Side-chain requirements of a nanobody against a cyanobacterial protein

The target, a LysR substrate-binding domain-containing protein from Cyanophyceae, possibly represented by a single domain, has the sequence: MNREFQPHQILYLESGGARLYAEAIQIVKSRQLAWVRPIMLASASSVDPSLGPTLYDMRNGADLLWPIALFRPALDTEVIPLLVQLEVHQTDKLGPPPAAQKLRAFVEQVWLDHQNVFQ

The starting nanobody has the sequence: QVQLQESGGGLVQPGGSLRLSCTASESNFPIITMGWYRQISGKERELVARIILIVDEDDYSDSVKGRFTITRDNTKNTVYLQMNSLKRGDTAVYYCNALIDEDLILPDIWGQGTQVTVSS

Predicted structure:
Amino acid sequence: MNREFQPHQILYLESGGARLYAEAIQIVKSRQLAWVRPIMLASASSVDPSLGPTLYDMRNGADLLWPIALFRPALDTEVIPLLVQLEVHQTDKLGPPPAAQKLRAFVEQVWLDHQNVFQ
Amino acid sequence: QVQLQESGGGLVQPGGSLRLSCTASESNFPIITMGWYRQISGKERELVARIILIVDEDDYSDSVKGRFTITRDNTKNTVYLQMNSLKRGDTAVYYCNALIDEDLILPDIWGQGTQVTVSS
């Protein structure tokens, strides 16, 4: 598996029916880690999958430093529509506490699913 | 919680030098990066220089390369920013910043800032 990512590339990590999209800040090859800055968490609707994902804005949240093996490159055709959707919802009500709670829950799910990757 | 203690700001003439210092309090969480950002009046905060401690690499903004040097005291949680050949455009509040590894998430920690003024 070739995990050669570049800075500024958009990556995603999928776990538990959700995808975390993030920008690569730096790839730490010597330690097989990716330093990433979350953009958004896309969670599948439990009511109707055809409604599209629920998006949580992560852009004011904390960075992550995780194993490269957990990430995949995101396609522009996948990311651009989601960014448009995120911009539309930006004026609604979302604040840092709900996004931070969602990020922490996602982190715990990833850790449980991939314990052997974190060592 | 981790706290950052900054020092070394002040007034200096163009062409002069200053040395900033930032010390992180002890913590159970590893420090991933330490460095300096600055906020020029009327602008957004921007990176000046940082050390990525886990790989001992330095990162500089283009506007300060060759004039500023960031160094680390290997025995302390302290970084220094040596600022040489200062220009009026370097006038700003300089903030120490650290990223710490808090249970798989990297929150930012910020200092209170120190004013650097370059004036003739």

The site centres on the target's strand residues Gln26, Val28, Trp35, Leu64, Leu65 and Trp66, together with Ala62 and Asp63 in a loop and Arg31, Val107 and Trp111 in helices. The nanobody meets it with all three complementarity-determining regions (CDRs), and is numbered sequentially rather than by an antibody scheme. All structures and binding outcomes here come from computation, and none has been measured. Each variant carries one replacement and is compared with the working design, the best so far, which is initially the starting sequence.

D101L, in CDR3, is predicted to diminish binding sharply. The binder's Asp101 has no steady contact with the target, and the leucine variant cannot be placed with confidence. The contacts do not explain this, although the aspartate may help shape its own loop.

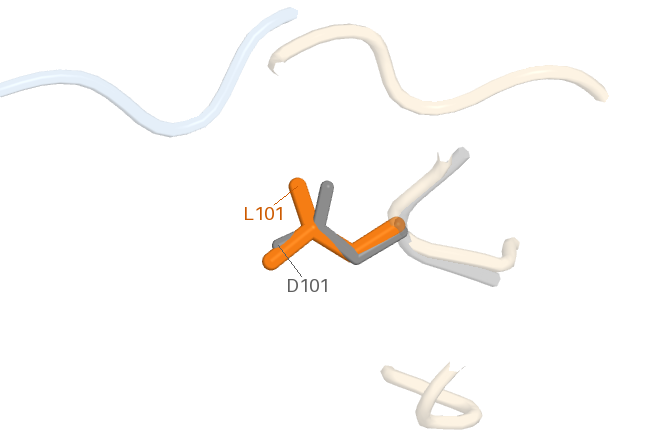
Close-up of D101L, with the old side chain gray and the new one orange; target residues, blue in these views, are too distant to be drawn here. Dashes in these pictures mark polar contacts in a single prediction; the text counts only contacts that most of the models share.

E57R, in CDR2, is expected to hurt. Glu57 hydrogen-bonds to the target's Gln26, whereas the model finds no reliable binding arrangement with arginine. A carboxylate accepts hydrogen bonds and an arginine side chain donates them, so the longer, oppositely charged residue probably cannot keep the same pairing.

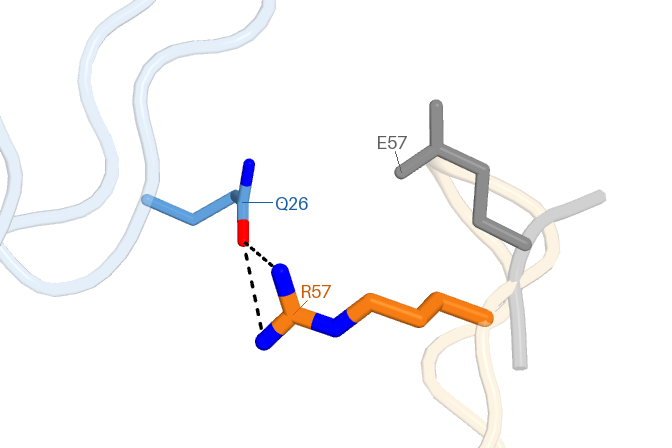
E57R beside the target's Gln26.

For L106K, in CDR3, the predicted effect is negative. Leu106 makes a backbone-to-backbone hydrogen bond with the target's Asp63 and lies against Asp63, Leu64 and Leu65. With lysine, the docking becomes uncertain. Despite the nearby aspartate, a charged tip seems poorly suited to this largely nonpolar patch.

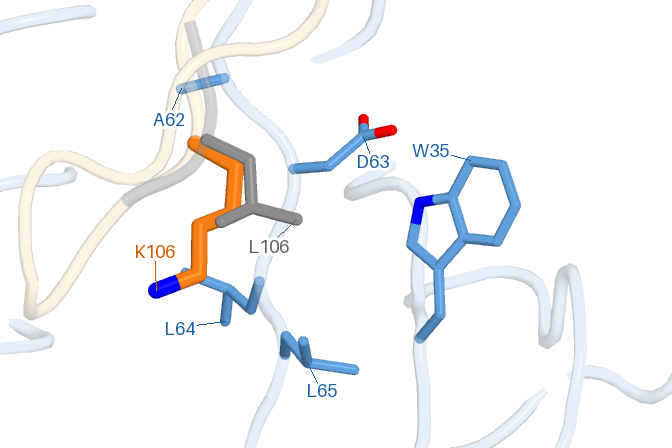
L106K with the target's Trp35 and Ala62 to Leu65.

With I52Q, in CDR2, the modelled interaction gets weaker. Ile52 rests on the target's Trp35, and the glutamine variant has no well-defined position on the target. A branched hydrocarbon plausibly covers the indole ring better than an amide, which is costly to withdraw from water.

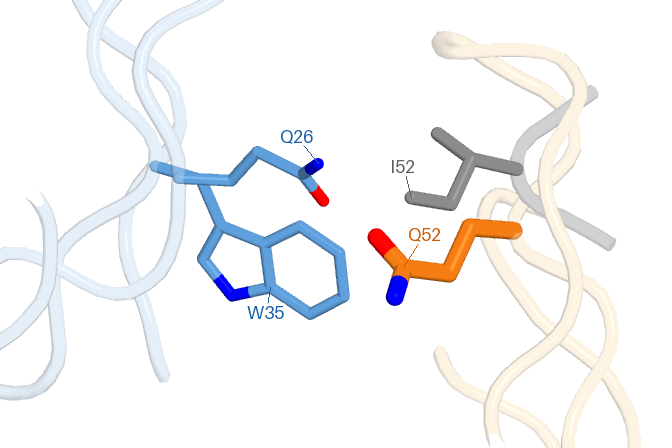
I52Q near the target's Gln26 and Trp35.

L106F, in CDR3, is predicted to destabilize the complex severely. Leucine's contacts along the target's Asp63 to Leu65 give way to an unresolved binding mode. Since phenylalanine is also nonpolar, hydrophobicity is evidently not enough; its rigid ring may be too large to let the two backbones meet.

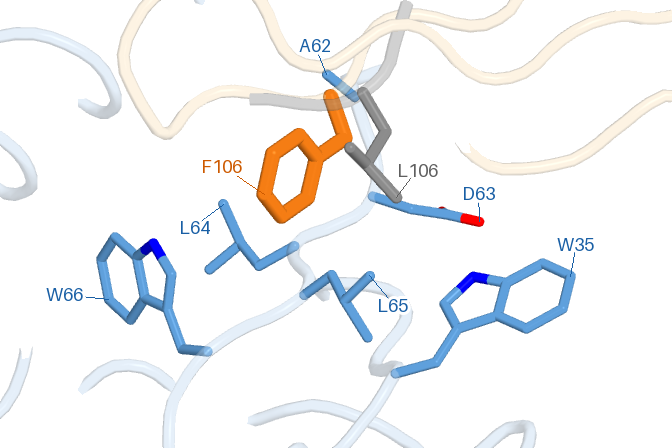
L106F with the target's Trp35 and Ala62 to Trp66.

I54A, in CDR2, is expected to hurt binding. Ile54 sits against the target's Val28, and its backbone hydrogen-bonds to Arg31. The alanine variant yields no dependable model of the complex. Alanine could in principle make the same backbone bond, which points to lost nonpolar bulk as the likelier cause.

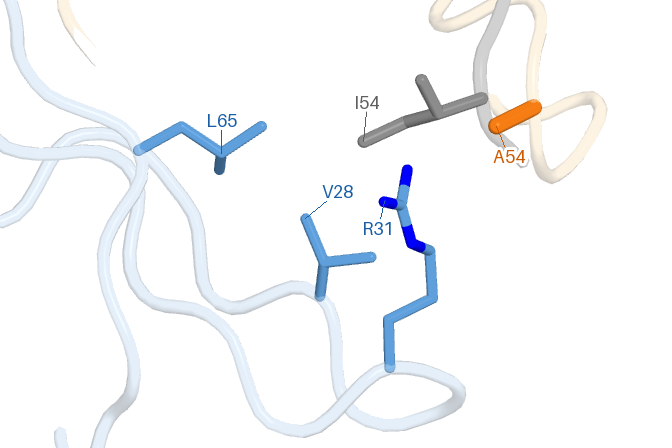
I54A beside the target's Val28, Arg31 and Leu65.

The predicted effect of T33K, in CDR1, is negative. Thr33 lies against the target's Trp35, but with lysine the nanobody's placement is in doubt. Lysine can interact favorably with aromatic rings, yet this spot may have room only for a short side chain.

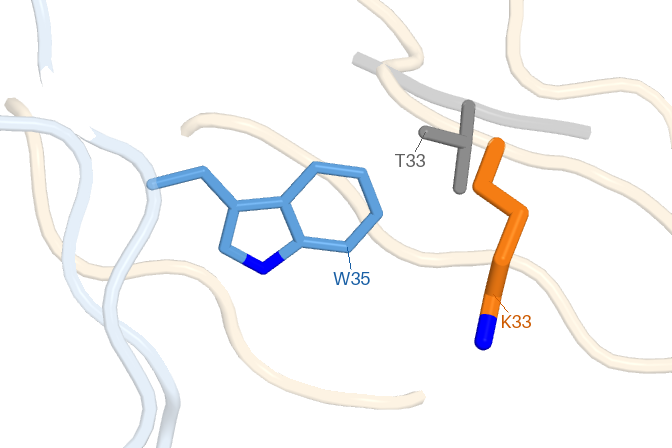
T33K next to the target's Trp35.

I105V, in CDR3, is predicted to diminish binding. Ile105 nestles among the target's Ala62, Leu64, Leu103, Arg104 and Val107, while the valine variant settles into no convincing orientation. Valine keeps the branching and lacks just one carbon, suggesting that isoleucine's full reach matters in this design.

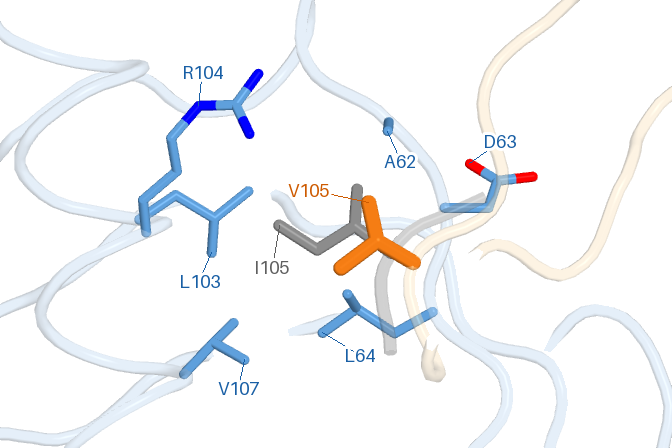
I105V among the target's Ala62 to Leu64, Leu103, Arg104 and Val107.

With I54R, in CDR2, the modelled interaction gets much weaker. Isoleucine's contacts with the target's Val28 and Arg31 are not replaced by any that can be trusted. Arginine would bring a positive charge near Arg31 while giving up compact nonpolar packing, which may explain why it fares worse than alanine.

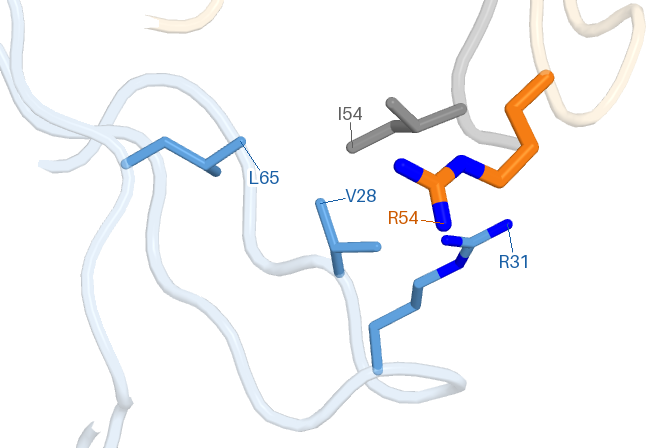
I54R laid onto the earlier design's pose, with the target's Val28, Arg31 and Leu65.

L106R, in CDR3, is expected to hurt considerably. Leucine fits along the target's Asp63, Leu64 and Leu65, but arginine leaves the complex poorly defined. Taken with lysine and phenylalanine, this suggests a space suited to a medium-sized aliphatic group, where added bulk costs more than attraction to Asp63 could repay.

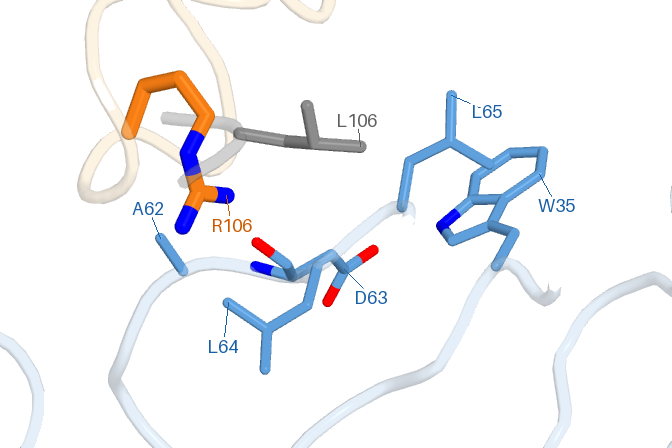
L106R laid onto the earlier design's pose, with the target's Trp35 and Ala62 to Leu65.

For E102W, in CDR3, the predicted effect is strongly negative. The binder's Glu102 only grazes the target's Arg104, and no credible docking emerges with tryptophan. So slight a contact does not account for the result; lost charge attraction or a disturbed loop shape may contribute.

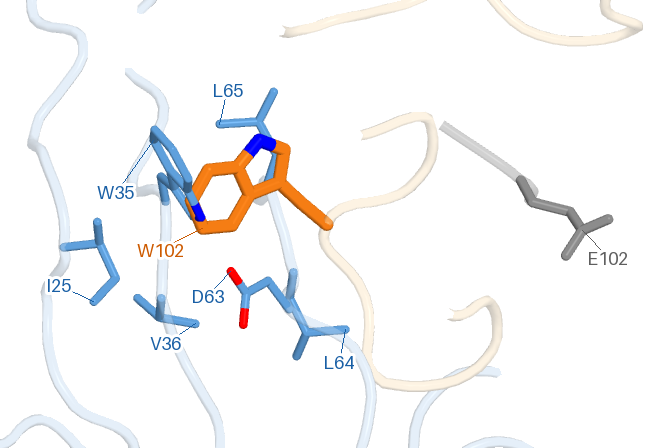
E102W laid onto the earlier design's pose, with the target's Ile25, Trp35, Val36 and Asp63 to Leu65.

L104Y, in CDR3, leaves predicted binding about the same. The binder's Leu104 hydrogen-bonds through its backbone to the target's Trp66 and touches Trp66, Val107, Trp111 and Phe118. Tyrosine keeps the backbone bond and the aromatic neighbors, loses Val107 and adds a hydrogen bond to the backbone of Phe118. The exchange appears to bring no net gain, and the starting sequence remains the working design.

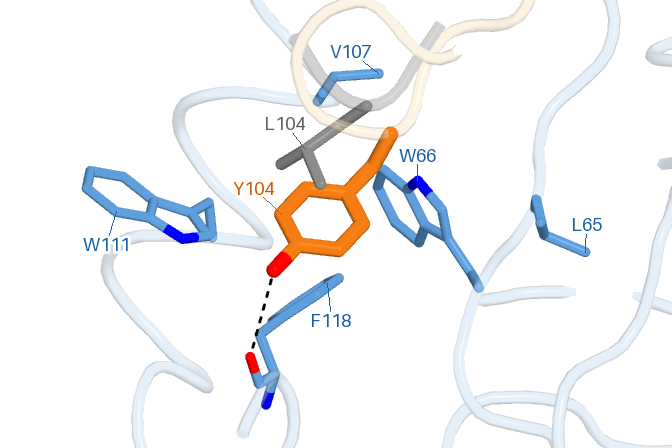
L104Y among the target's Leu65, Trp66, Val107, Trp111 and Phe118.

L99S, in CDR3, is predicted to destabilize the complex. Leu99 is another of the binder residues gathered on the target's Trp35, and with serine the binding geometry is unclear. A small, polar side chain would presumably leave part of the ring uncovered.

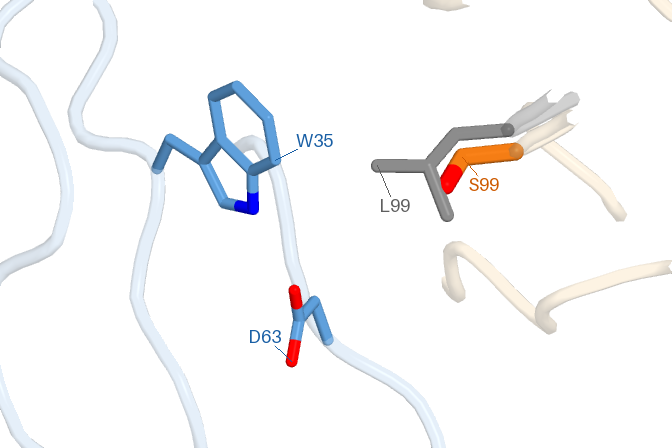
L99S near the target's Trp35 and Asp63.

P30E, in CDR1, is predicted to boost binding. Pro30 has no lasting contact with the target, whereas glutamate forms a salt bridge with the target's Arg31. Elsewhere, the binder's Arg50 leaves Trp35 and the backbone of Ile54 loses its hydrogen bond to Arg31. The new charge pair seems to outweigh these losses, though removing proline's backbone constraint may also matter. This variant becomes the working design.

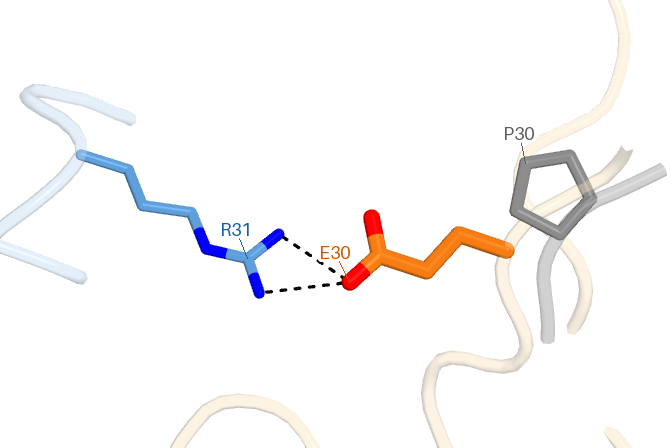
P30E beside the target's Arg31.

With L104G, in CDR3, the modelled interaction gets stronger. Leucine's packing against the target's Val107, Trp111 and Phe118 disappears, but glycine retains the backbone hydrogen bond to Trp66 and adds a backbone-to-backbone bond with Leu65. The binder's Ile54 now touches Arg31 and its Leu106 reaches Trp35, while Ile105 loses Val107. Glycine's small size and flexibility probably let the loop lie closer along the target strand. Together with the neutral tyrosine result, this suggests that the backbone matters more here than side-chain packing. The working design now carries P30E/L104G.

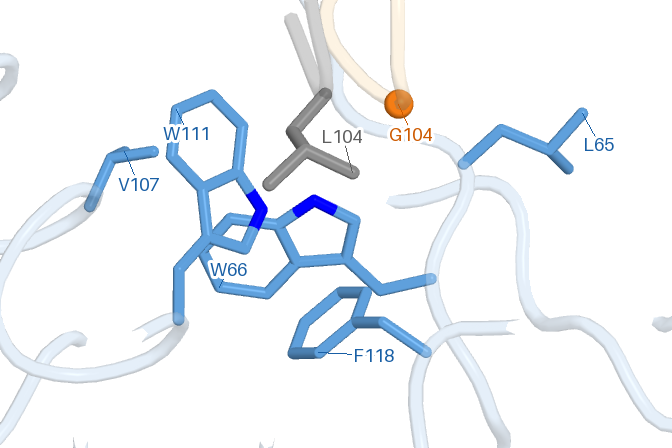
L104G with the target's Leu65, Trp66, Val107, Trp111 and Phe118.

L99W, in CDR3, is expected to hurt. Like leucine, tryptophan contacts the target's Trp35; it also reaches Asp63, and the binder's Ile32 gains contact with Trp35. The added contacts do not explain the decline. With serine also unfavorable, the position appears to prefer a medium-sized nonpolar residue, and Leu99 is kept.

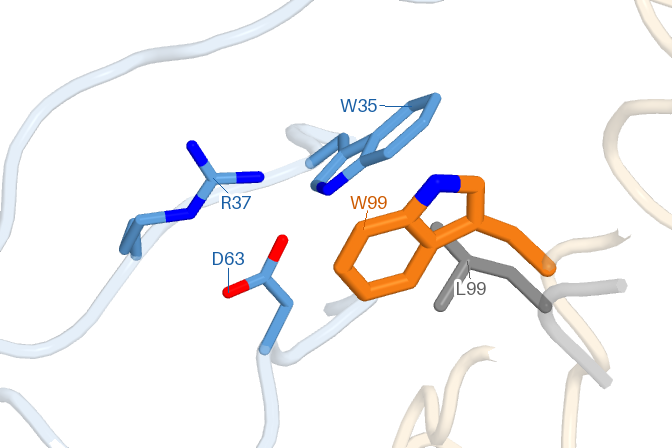
L99W near the target's Trp35, Arg37 and Asp63.

I54N, in CDR2, is predicted to diminish binding greatly. In the working design, Ile54 packs against the target's Val28, Arg31 and Leu65, whereas asparagine only brushes Arg31. The binder's Ile105 picks up contact with Leu64, evidently without compensating. As with alanine and arginine, the likely problem is the loss of a substantial, branched nonpolar side chain.

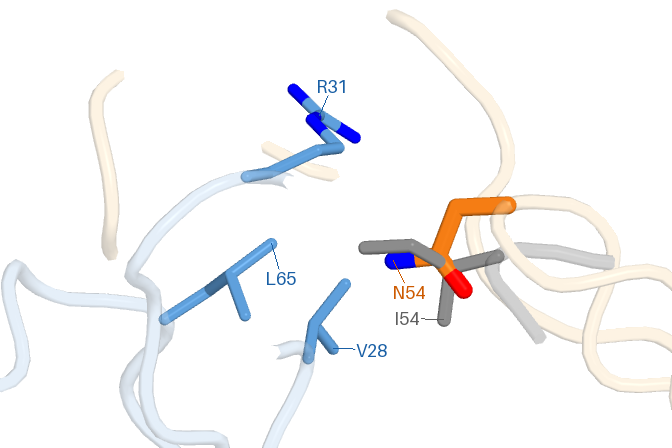
I54N beside the target's Val28, Arg31 and Leu65.

The best design overall is P30E/L104G. Its predicted binding is far better than that of the starting nanobody, although the modelled interface is only moderately confident. Its sequence is: QVQLQESGGGLVQPGGSLRLSCTASESNFEIITMGWYRQISGKERELVARIILIVDEDDYSDSVKGRFTITRDNTKNTVYLQMNSLKRGDTAVYYCNALIDEDGILPDIWGQGTQVTVSS

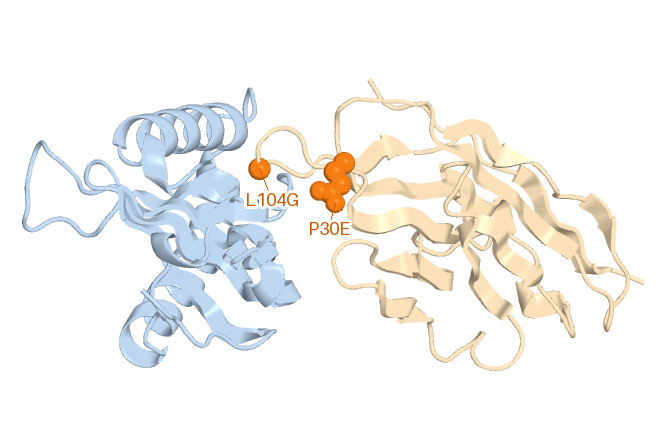
The whole final complex, with the target pale blue, the binder pale orange and the changed residues Glu30 and Gly104 as orange spheres.

The predictions favor a binder that covers the target's Trp35 and neighboring nonpolar surface with side chains of modest size. Thr33, Ile52, Leu99 and Leu106 surround the tryptophan, while Ile54 spans the target's Val28, Arg31 and Leu65. Val55, never varied, lies against Gln26 and Val28. A short side chain is favored at binder position 33, and branched aliphatic ones at 52, 54, 99 and 106.

The models also favor two kinds of polar contact. One is an acidic residue at binder position 30, paired with the target's Arg31. The other is backbone hydrogen bonding from CDR3, with Gly104 meeting the target's Leu65 and Trp66, and Leu106 meeting Asp63. Glycine is the preferred residue among those tried at binder position 104, even at the expense of hydrophobic packing.

The predictions argue against positive charge at binder positions 33, 54, 57 and 106, large rings at 99 and 106, and small or polar replacements in the nonpolar core. They also favor retaining Glu57, Asp101, Glu102 and Ile105. These residues were tested only in the starting design and are not among the final model's main contacts, but replacing each lowered predicted binding, so a residue with little apparent contact is not necessarily free to change.